# A nanobody against the helical face of a polyketide cyclase

A glutamate sat among the alanines, valines and leucines of a helical patch on the target, a polyketide cyclase from Actinomycetes. The starting nanobody met this patch with its third binding loop, CDR3, while CDR1 lay alongside. Every structure and binding effect described here was computed with a model, and none was measured.

Target sequence: MIEVQEHGELGAPAPRVWGLVADFGGFVEMLVASRNGEVTTHGSGVGMTRTVDVDGERLVERLDEVDEERWRTRYSMIVTGPLPIADYQATITLNPLRHDRCRLDWAGSFVPDGATEDDAAAAVRAVYVEGIALMRQRFGG

Starting nanobody: QVQLQESGGGLVQAGGSLRLSCAASGSSIAFAYLGWYRQAPGKQREFVAISKGDETEYAGSVKGRFTISRDNAKNTVYLQMNSLEPEDTAVYYCNVRGIFQEYWGQGTQVTVSA

Co-folded model of the target and the binder:
Amino acid sequence: MIEVQEHGELGAPAPRVWGLVADFGGFVEMLVASRNGEVTTHGSGVGMTRTVDVDGERLVERLDEVDEERWRTRYSMIVTGPLPIADYQATITLNPLRHDRCRLDWAGSFVPDGATEDDAAAAVRAVYVEGIALMRQRFGG
Amino acid sequence: QVQLQESGGGLVQAGGSLRLSCAASGSSIAFAYLGWYRQAPGKQREFVAISKGDETEYAGSVKGRFTISRDNAKNTVYLQMNSLEPEDTAVYYCNVRGIFQEYWGQGTQVTVSA
């Protein structure tokens, strides 16, 4: 079981960032916008899924937990996309720093599938680094 | 942010070889789609080669002559160009497709003389 963590400081308060992070479809829709990615959702709240399609590469993720008090979500992949991994789970947590800033922590656990542990970890880390960079563009940092 | 820098272009006689490099910084290119495109003067940018994981694909005009490869430790993608022809003359661009964003290099000129 491999674990990867990344973080970034954002120039917006946690509740404002949470409005996007807790929007299970809208969060990823923002992240894939420049790739003309399509996101569809099924259901609402815990147990809902999002289907993400970028350039014909499709994945499906399920929302497993939402903690409004801690600003934390947990989700998992049901249909693995192009990454060389299996048994993927992830958590996004917002930690308030000041009334107008917060820290986003993105952590995942998985096993490699069709790659070495180092290559699988590097692939997932690249996704988190890229997503955090987009969040910093959206909210400042 | 990911930044890409191509190198290895130049002037070569027909039948010769060149190896292009594209060094990436700012993030790992492991399991990203890595590609090479080219643009001749007055023409549209066209696909040359793409690599994703173990899979590669080439434009028909370069298949068998060009080889895309990557070195994840050096965070670099390569294009080996053999049996070059004058119609291969173009600016060659490196392309990296991350999960959420797409990145392009500045390009490197390849000129093949008859």

Numbering runs sequentially along each chain, with no antibody scheme. The glutamate was target E130, hydrogen bonded to binder Y103. Nearby, binder F100 nestled among target L31, V32, V127 and L134.

## CDR3 against the helices

Step 1 made two CDR3 replacements, G to K at position 98 and I to D at position 99, and was predicted to be strongly deleterious. Originally, G98 had a backbone hydrogen bond with target R35, and I99 rested on target V127. The variant could not be placed reliably, so its contacts were unknown. Putting a carboxylate against a nonpolar surface may have been costly, but neither replacement was isolated.

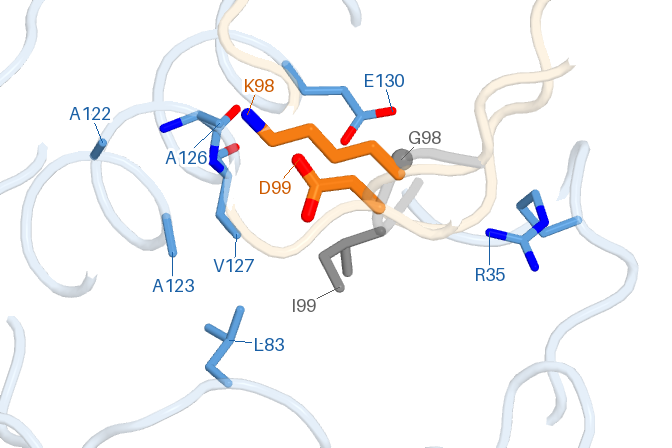
G to K at 98 and I to D at 99, overlaid on the earlier pose near target R35, V127 and E130, with old side chains gray, new ones orange and target residues blue. Throughout, dashed lines are the polar contacts of just the one model drawn; a bond that most other predictions lack is treated as absent in the text.

## CDR1 and the hydrophobic pocket

Step 2, A to R at position 30 in CDR1, was predicted to be deleterious. Alanine had only grazed target D119, A122 and A123. Arginine formed no salt bridge with D119, and binder F31 lost its contact with target A115, so the longer side chain apparently disturbed a neighbor for little return.

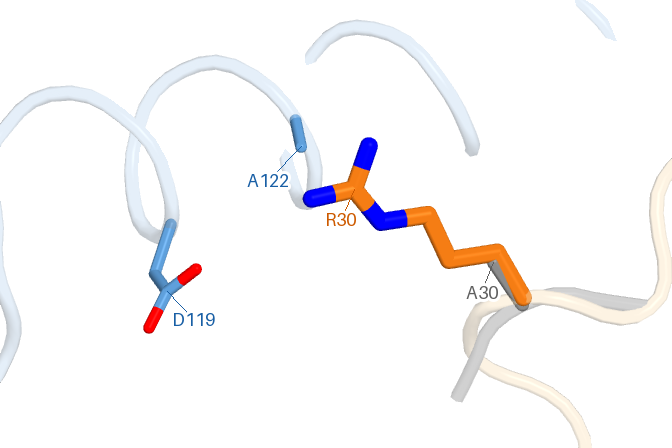
A to R at 30 near target D119 and A122, with the old binder overlaid on the new pose.

Step 3 combined S to T at position 28, F to T at position 31 and F to W at position 100. The prediction was deleterious, leaving the starting design as the running best. Position 28 lost its packing against target A122, and T31 gave up the phenylalanine's contacts with target P84, A115 and D119. W100 stayed in the hydrophobic pocket and reached target V28. Lost CDR1 packing was a plausible cause, though the tryptophan may have contributed.

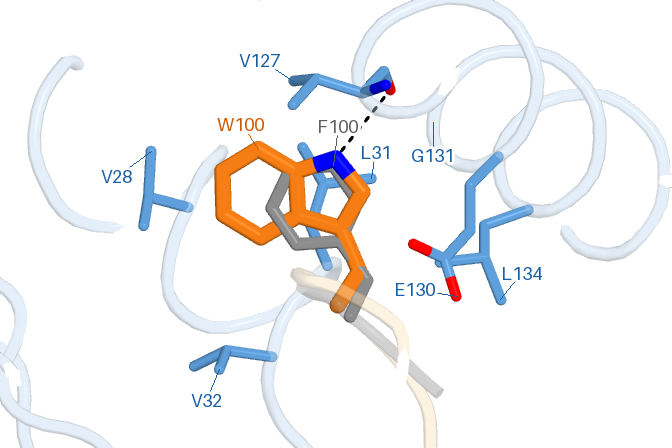
F to W at 100 among target V28, L31, V32, V127 and L134.

## Around the target's acidic residues

In step 4, G to R at position 98 was predicted to be beneficial and became the running best. Arginine kept the backbone hydrogen bond to target R35, lay along target A126 and E130, and formed a salt bridge with E130. Its long stem and charged tip probably supplied what glycine could not. The neighbors adjusted too, with binder I99 moving from target V127 to L59 and P82.

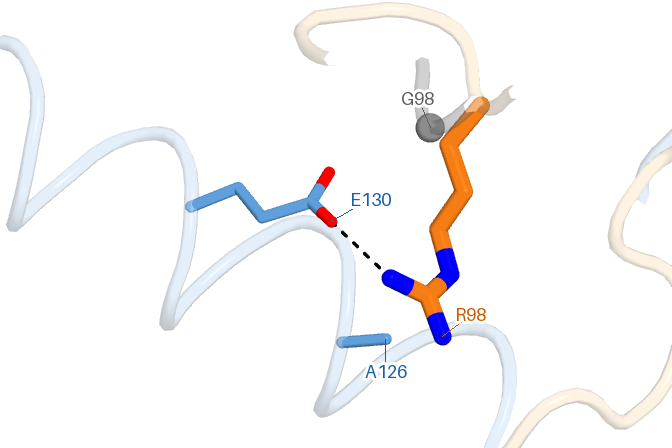
G to R at 98 beside target A126 and E130.

Step 5 paired S to R at position 28 with Y to T at position 33, a CDR1 combination predicted to be beneficial. R28 settled against target A122, which serine had only brushed in the running best. T33 lost the tyrosine's hydrogen bond to target E57, but binder K52 in CDR2 now leaned on E57 and bonded to the backbone of target D55. Removing the ring may have made room for that lysine. Both replacements were carried forward, their separate shares unknown.

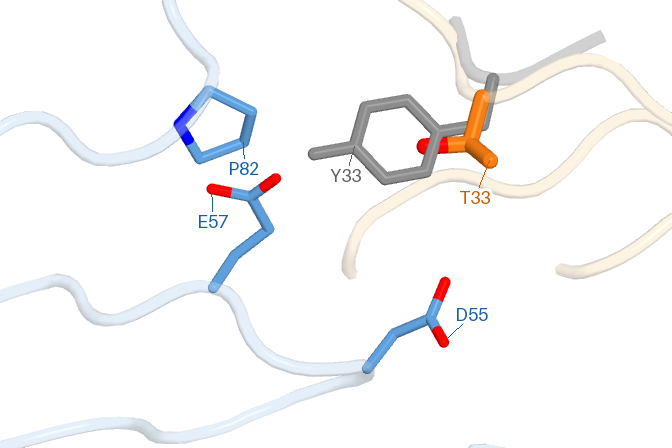
Y to T at 33 near target D55, E57 and P82.

Step 6 brought A to R at position 30, L to V at position 34 and Q to M at position 101. Together they were predicted to be beneficial, and all entered the running best. R30 now formed the salt bridge with target D119 that was missing in step 2, suggesting that its effect depended on its surroundings. Binder R28 also gained contact with target D118. Position 34 had no lasting target contact before or after, while M101 lay against target E130 and L134 as glutamine had.

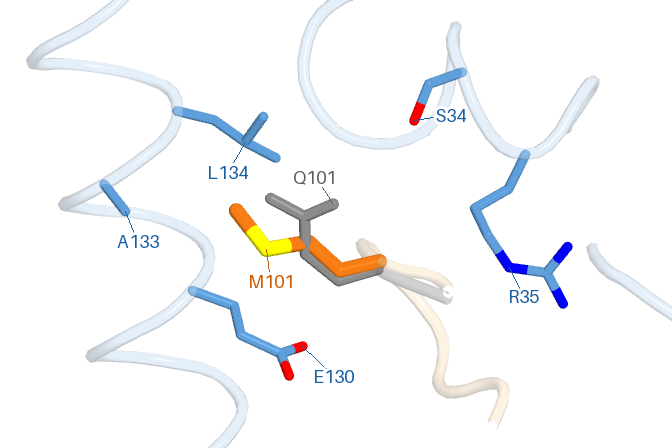
Q to M at 101 near target R35, E130 and L134.

## The pocket and its rim

Step 7, R to Y at position 98 with F to W at position 100, was predicted to be strongly deleterious. Tyrosine still touched target E130 but could not form the salt bridge. Tryptophan reached target V28 while losing target W106 and G131. The missing charge, a poorer fit for the larger ring, or both could have been responsible.

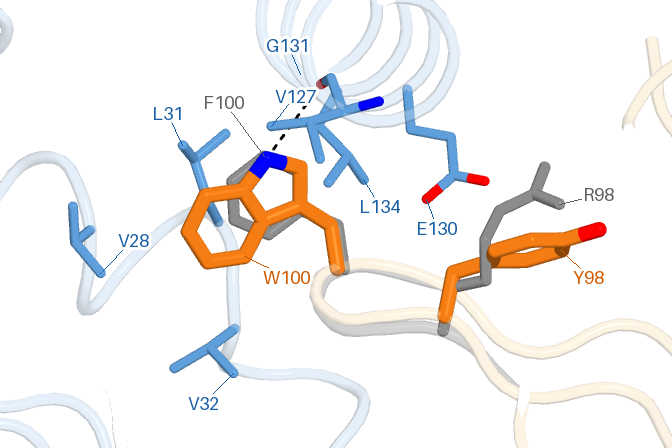
R to Y at 98 and F to W at 100 with target V28, L31, V127 and E130.

For step 8, F to L at position 100, the prediction was neutral, and the running best kept phenylalanine. Leucine held on to target L31, V127, E130 and L134 but no longer reached V32, W106 or G131. A smaller hydrophobic side chain seemed to preserve the packing that mattered.

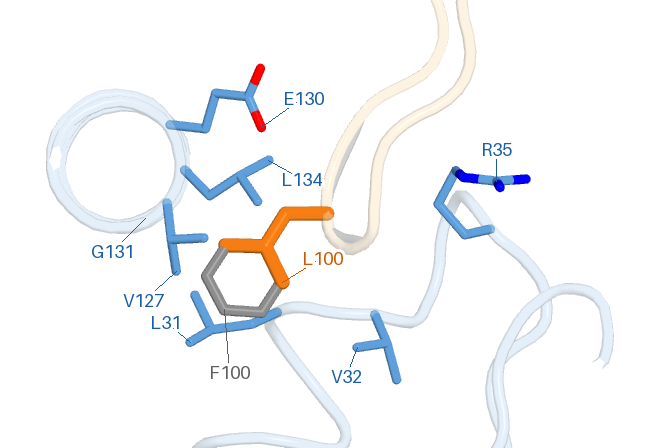
F to L at 100 among target L31, V32, V127 and L134.

Step 9 changed Y to I at position 103 and was predicted to be deleterious. Tyrosine had both rested against target E130 and hydrogen bonded to it. Isoleucine, shorter and lacking a hydroxyl, made no persistent target contact, which probably explained the decline.

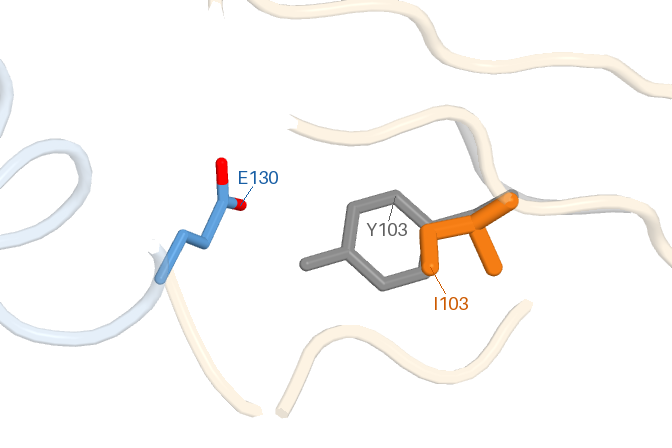
Y to I at 103 beside target E130.

R to E at position 98, in step 10, drew a strongly deleterious prediction. The backbone bond to target R35 survived, but the salt bridge and the packing along target A126 and E130 disappeared. Binder F100 also lost touch with target W106. Repulsion between the new glutamate and target E130 was a likely cause.

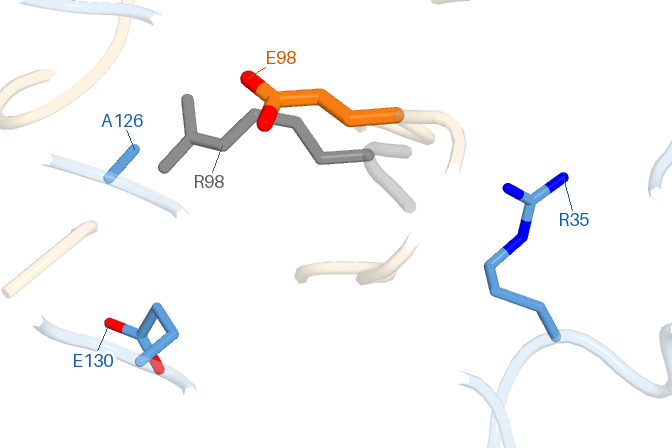
R to E at 98 near target R35, A126 and E130.

Step 11, M to Q at position 101, reversed part of step 6 and was predicted to be deleterious. Methionine therefore appeared to contribute in its own right. Both side chains touched target E130 and L134, so the contacts explained little, although binder R28 lost target D118. The less polar methionine may have been a better partner for the target's leucine.

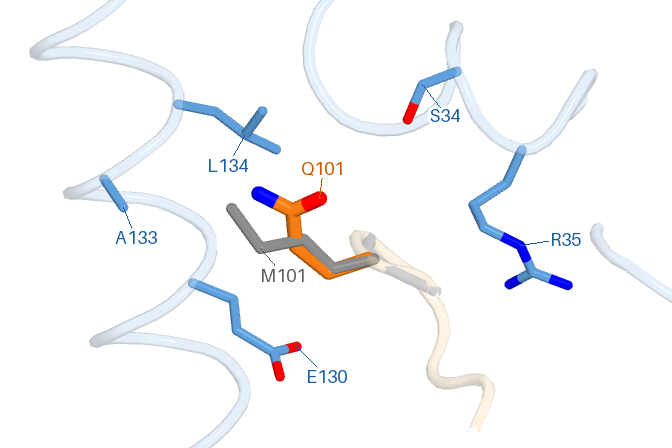
M to Q at 101 near target R35, E130 and L134.

Step 12 joined I to T at position 99 with F to L at position 100, and the pair was predicted to be strongly deleterious. Isoleucine had fitted against target L59, P82 and L83, whereas threonine merely skimmed target R35 and V54. L100 reached less of the pocket than phenylalanine. Since that leucine alone had been neutral, the result pointed to lost hydrophobic packing at 99, perhaps compounded by shrinking both neighbors at once.

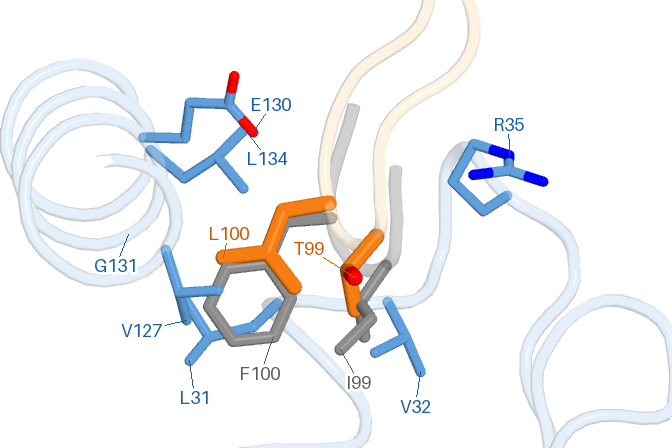
I to T at 99 and F to L at 100 with target L31, R35, V127 and E130.

## Along CDR3 and across to CDR1

Step 13 introduced F to L at position 100, E to R at position 102 and Y to F at position 103. This set was predicted to be strongly deleterious. With no dependable pose for the variant, only the old contacts offered clues. Binder E102 had been at the edge of target R35, where an arginine might be repelled, and F103 lacked the hydroxyl for bonding to target E130.

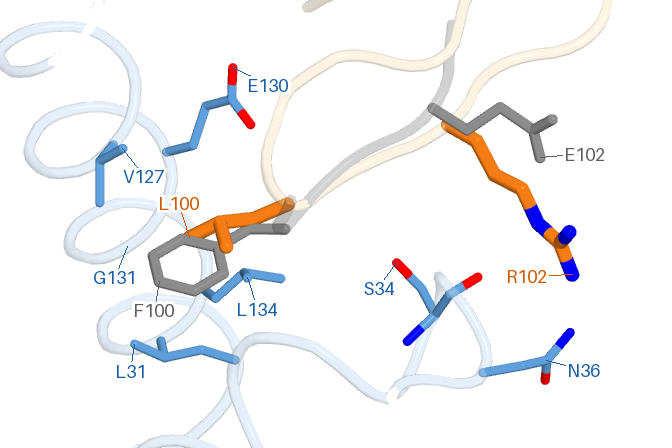
F to L at 100 and E to R at 102 near target L31, S34, N36 and E130.

A strongly deleterious prediction also followed step 14, F to W at position 31 with Y to I at position 103. W31 retained the phenylalanine's partners, adding target A123 and a hydrogen bond to the backbone of target D119. However, I103 lost target E130, and binder R28 lost its salt bridge to target D119. The drop exceeded that of step 9, suggesting that tryptophan carried a cost here despite its added contacts.

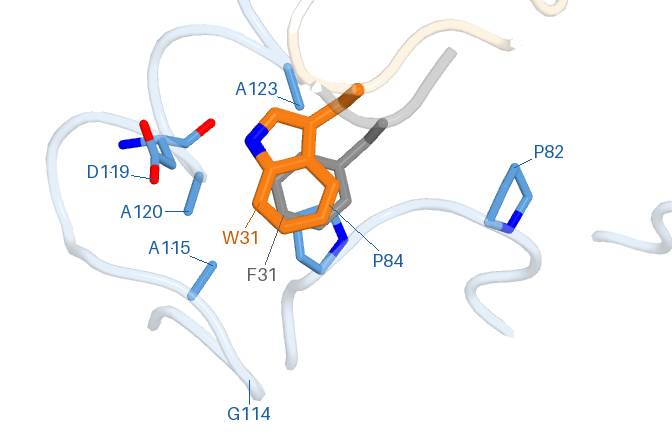
F to W at 31 among target P84, A115, D119 and A123.

Step 15, R to K at position 98, was predicted to be deleterious. Lysine kept the positive charge and still touched target E130, but lost the salt bridge and the contact with target A126. Arginine's longer reach and broad guanidinium group seemed to matter beyond charge alone.

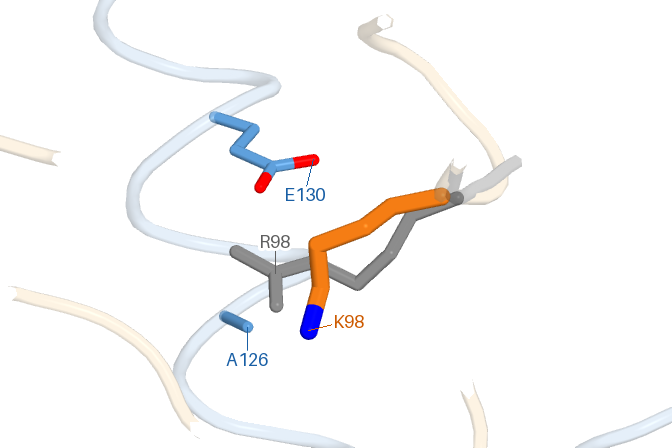
R to K at 98 beside target A126 and E130.

## The whole interface

The best design overall came from step 6 and carried the replacements of steps 4, 5 and 6. Together these were predicted to be strongly beneficial relative to the start, with a confidently modelled interface.

Final nanobody: QVQLQESGGGLVQAGGSLRLSCAASGSRIRFATVGWYRQAPGKQREFVAISKGDETEYAGSVKGRFTISRDNAKNTVYLQMNSLEPEDTAVYYCNVRRIFMEYWGQGTQVTVSA

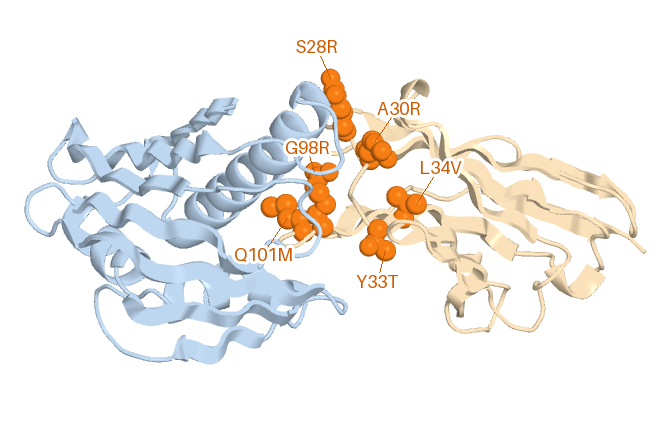
The final complex, with the target pale blue, the binder pale orange and side chains that differ from the start as orange spheres.

The predictions favored a binder that engaged target E130 with arginine at 98 and tyrosine at 103. Between those positions they favored hydrophobic side chains: isoleucine at 99 against target L59, P82 and L83, phenylalanine or leucine at 100 in the pocket, and methionine at 101 beside target L134.

Around this core, the preferred design kept phenylalanine at 31 and met acidic residues with basic ones. Binder R28 and R30 paired with target D119, binder K52 with target E57, and binder R97 with target D55, though none of those pairings was tested alone.

The predictions argued against glutamate or even lysine in place of R98, and against giving up the tyrosine at 103. Small polar residues at 99 and tryptophan at 31 or 100 also looked best avoided, although they appeared only alongside other replacements.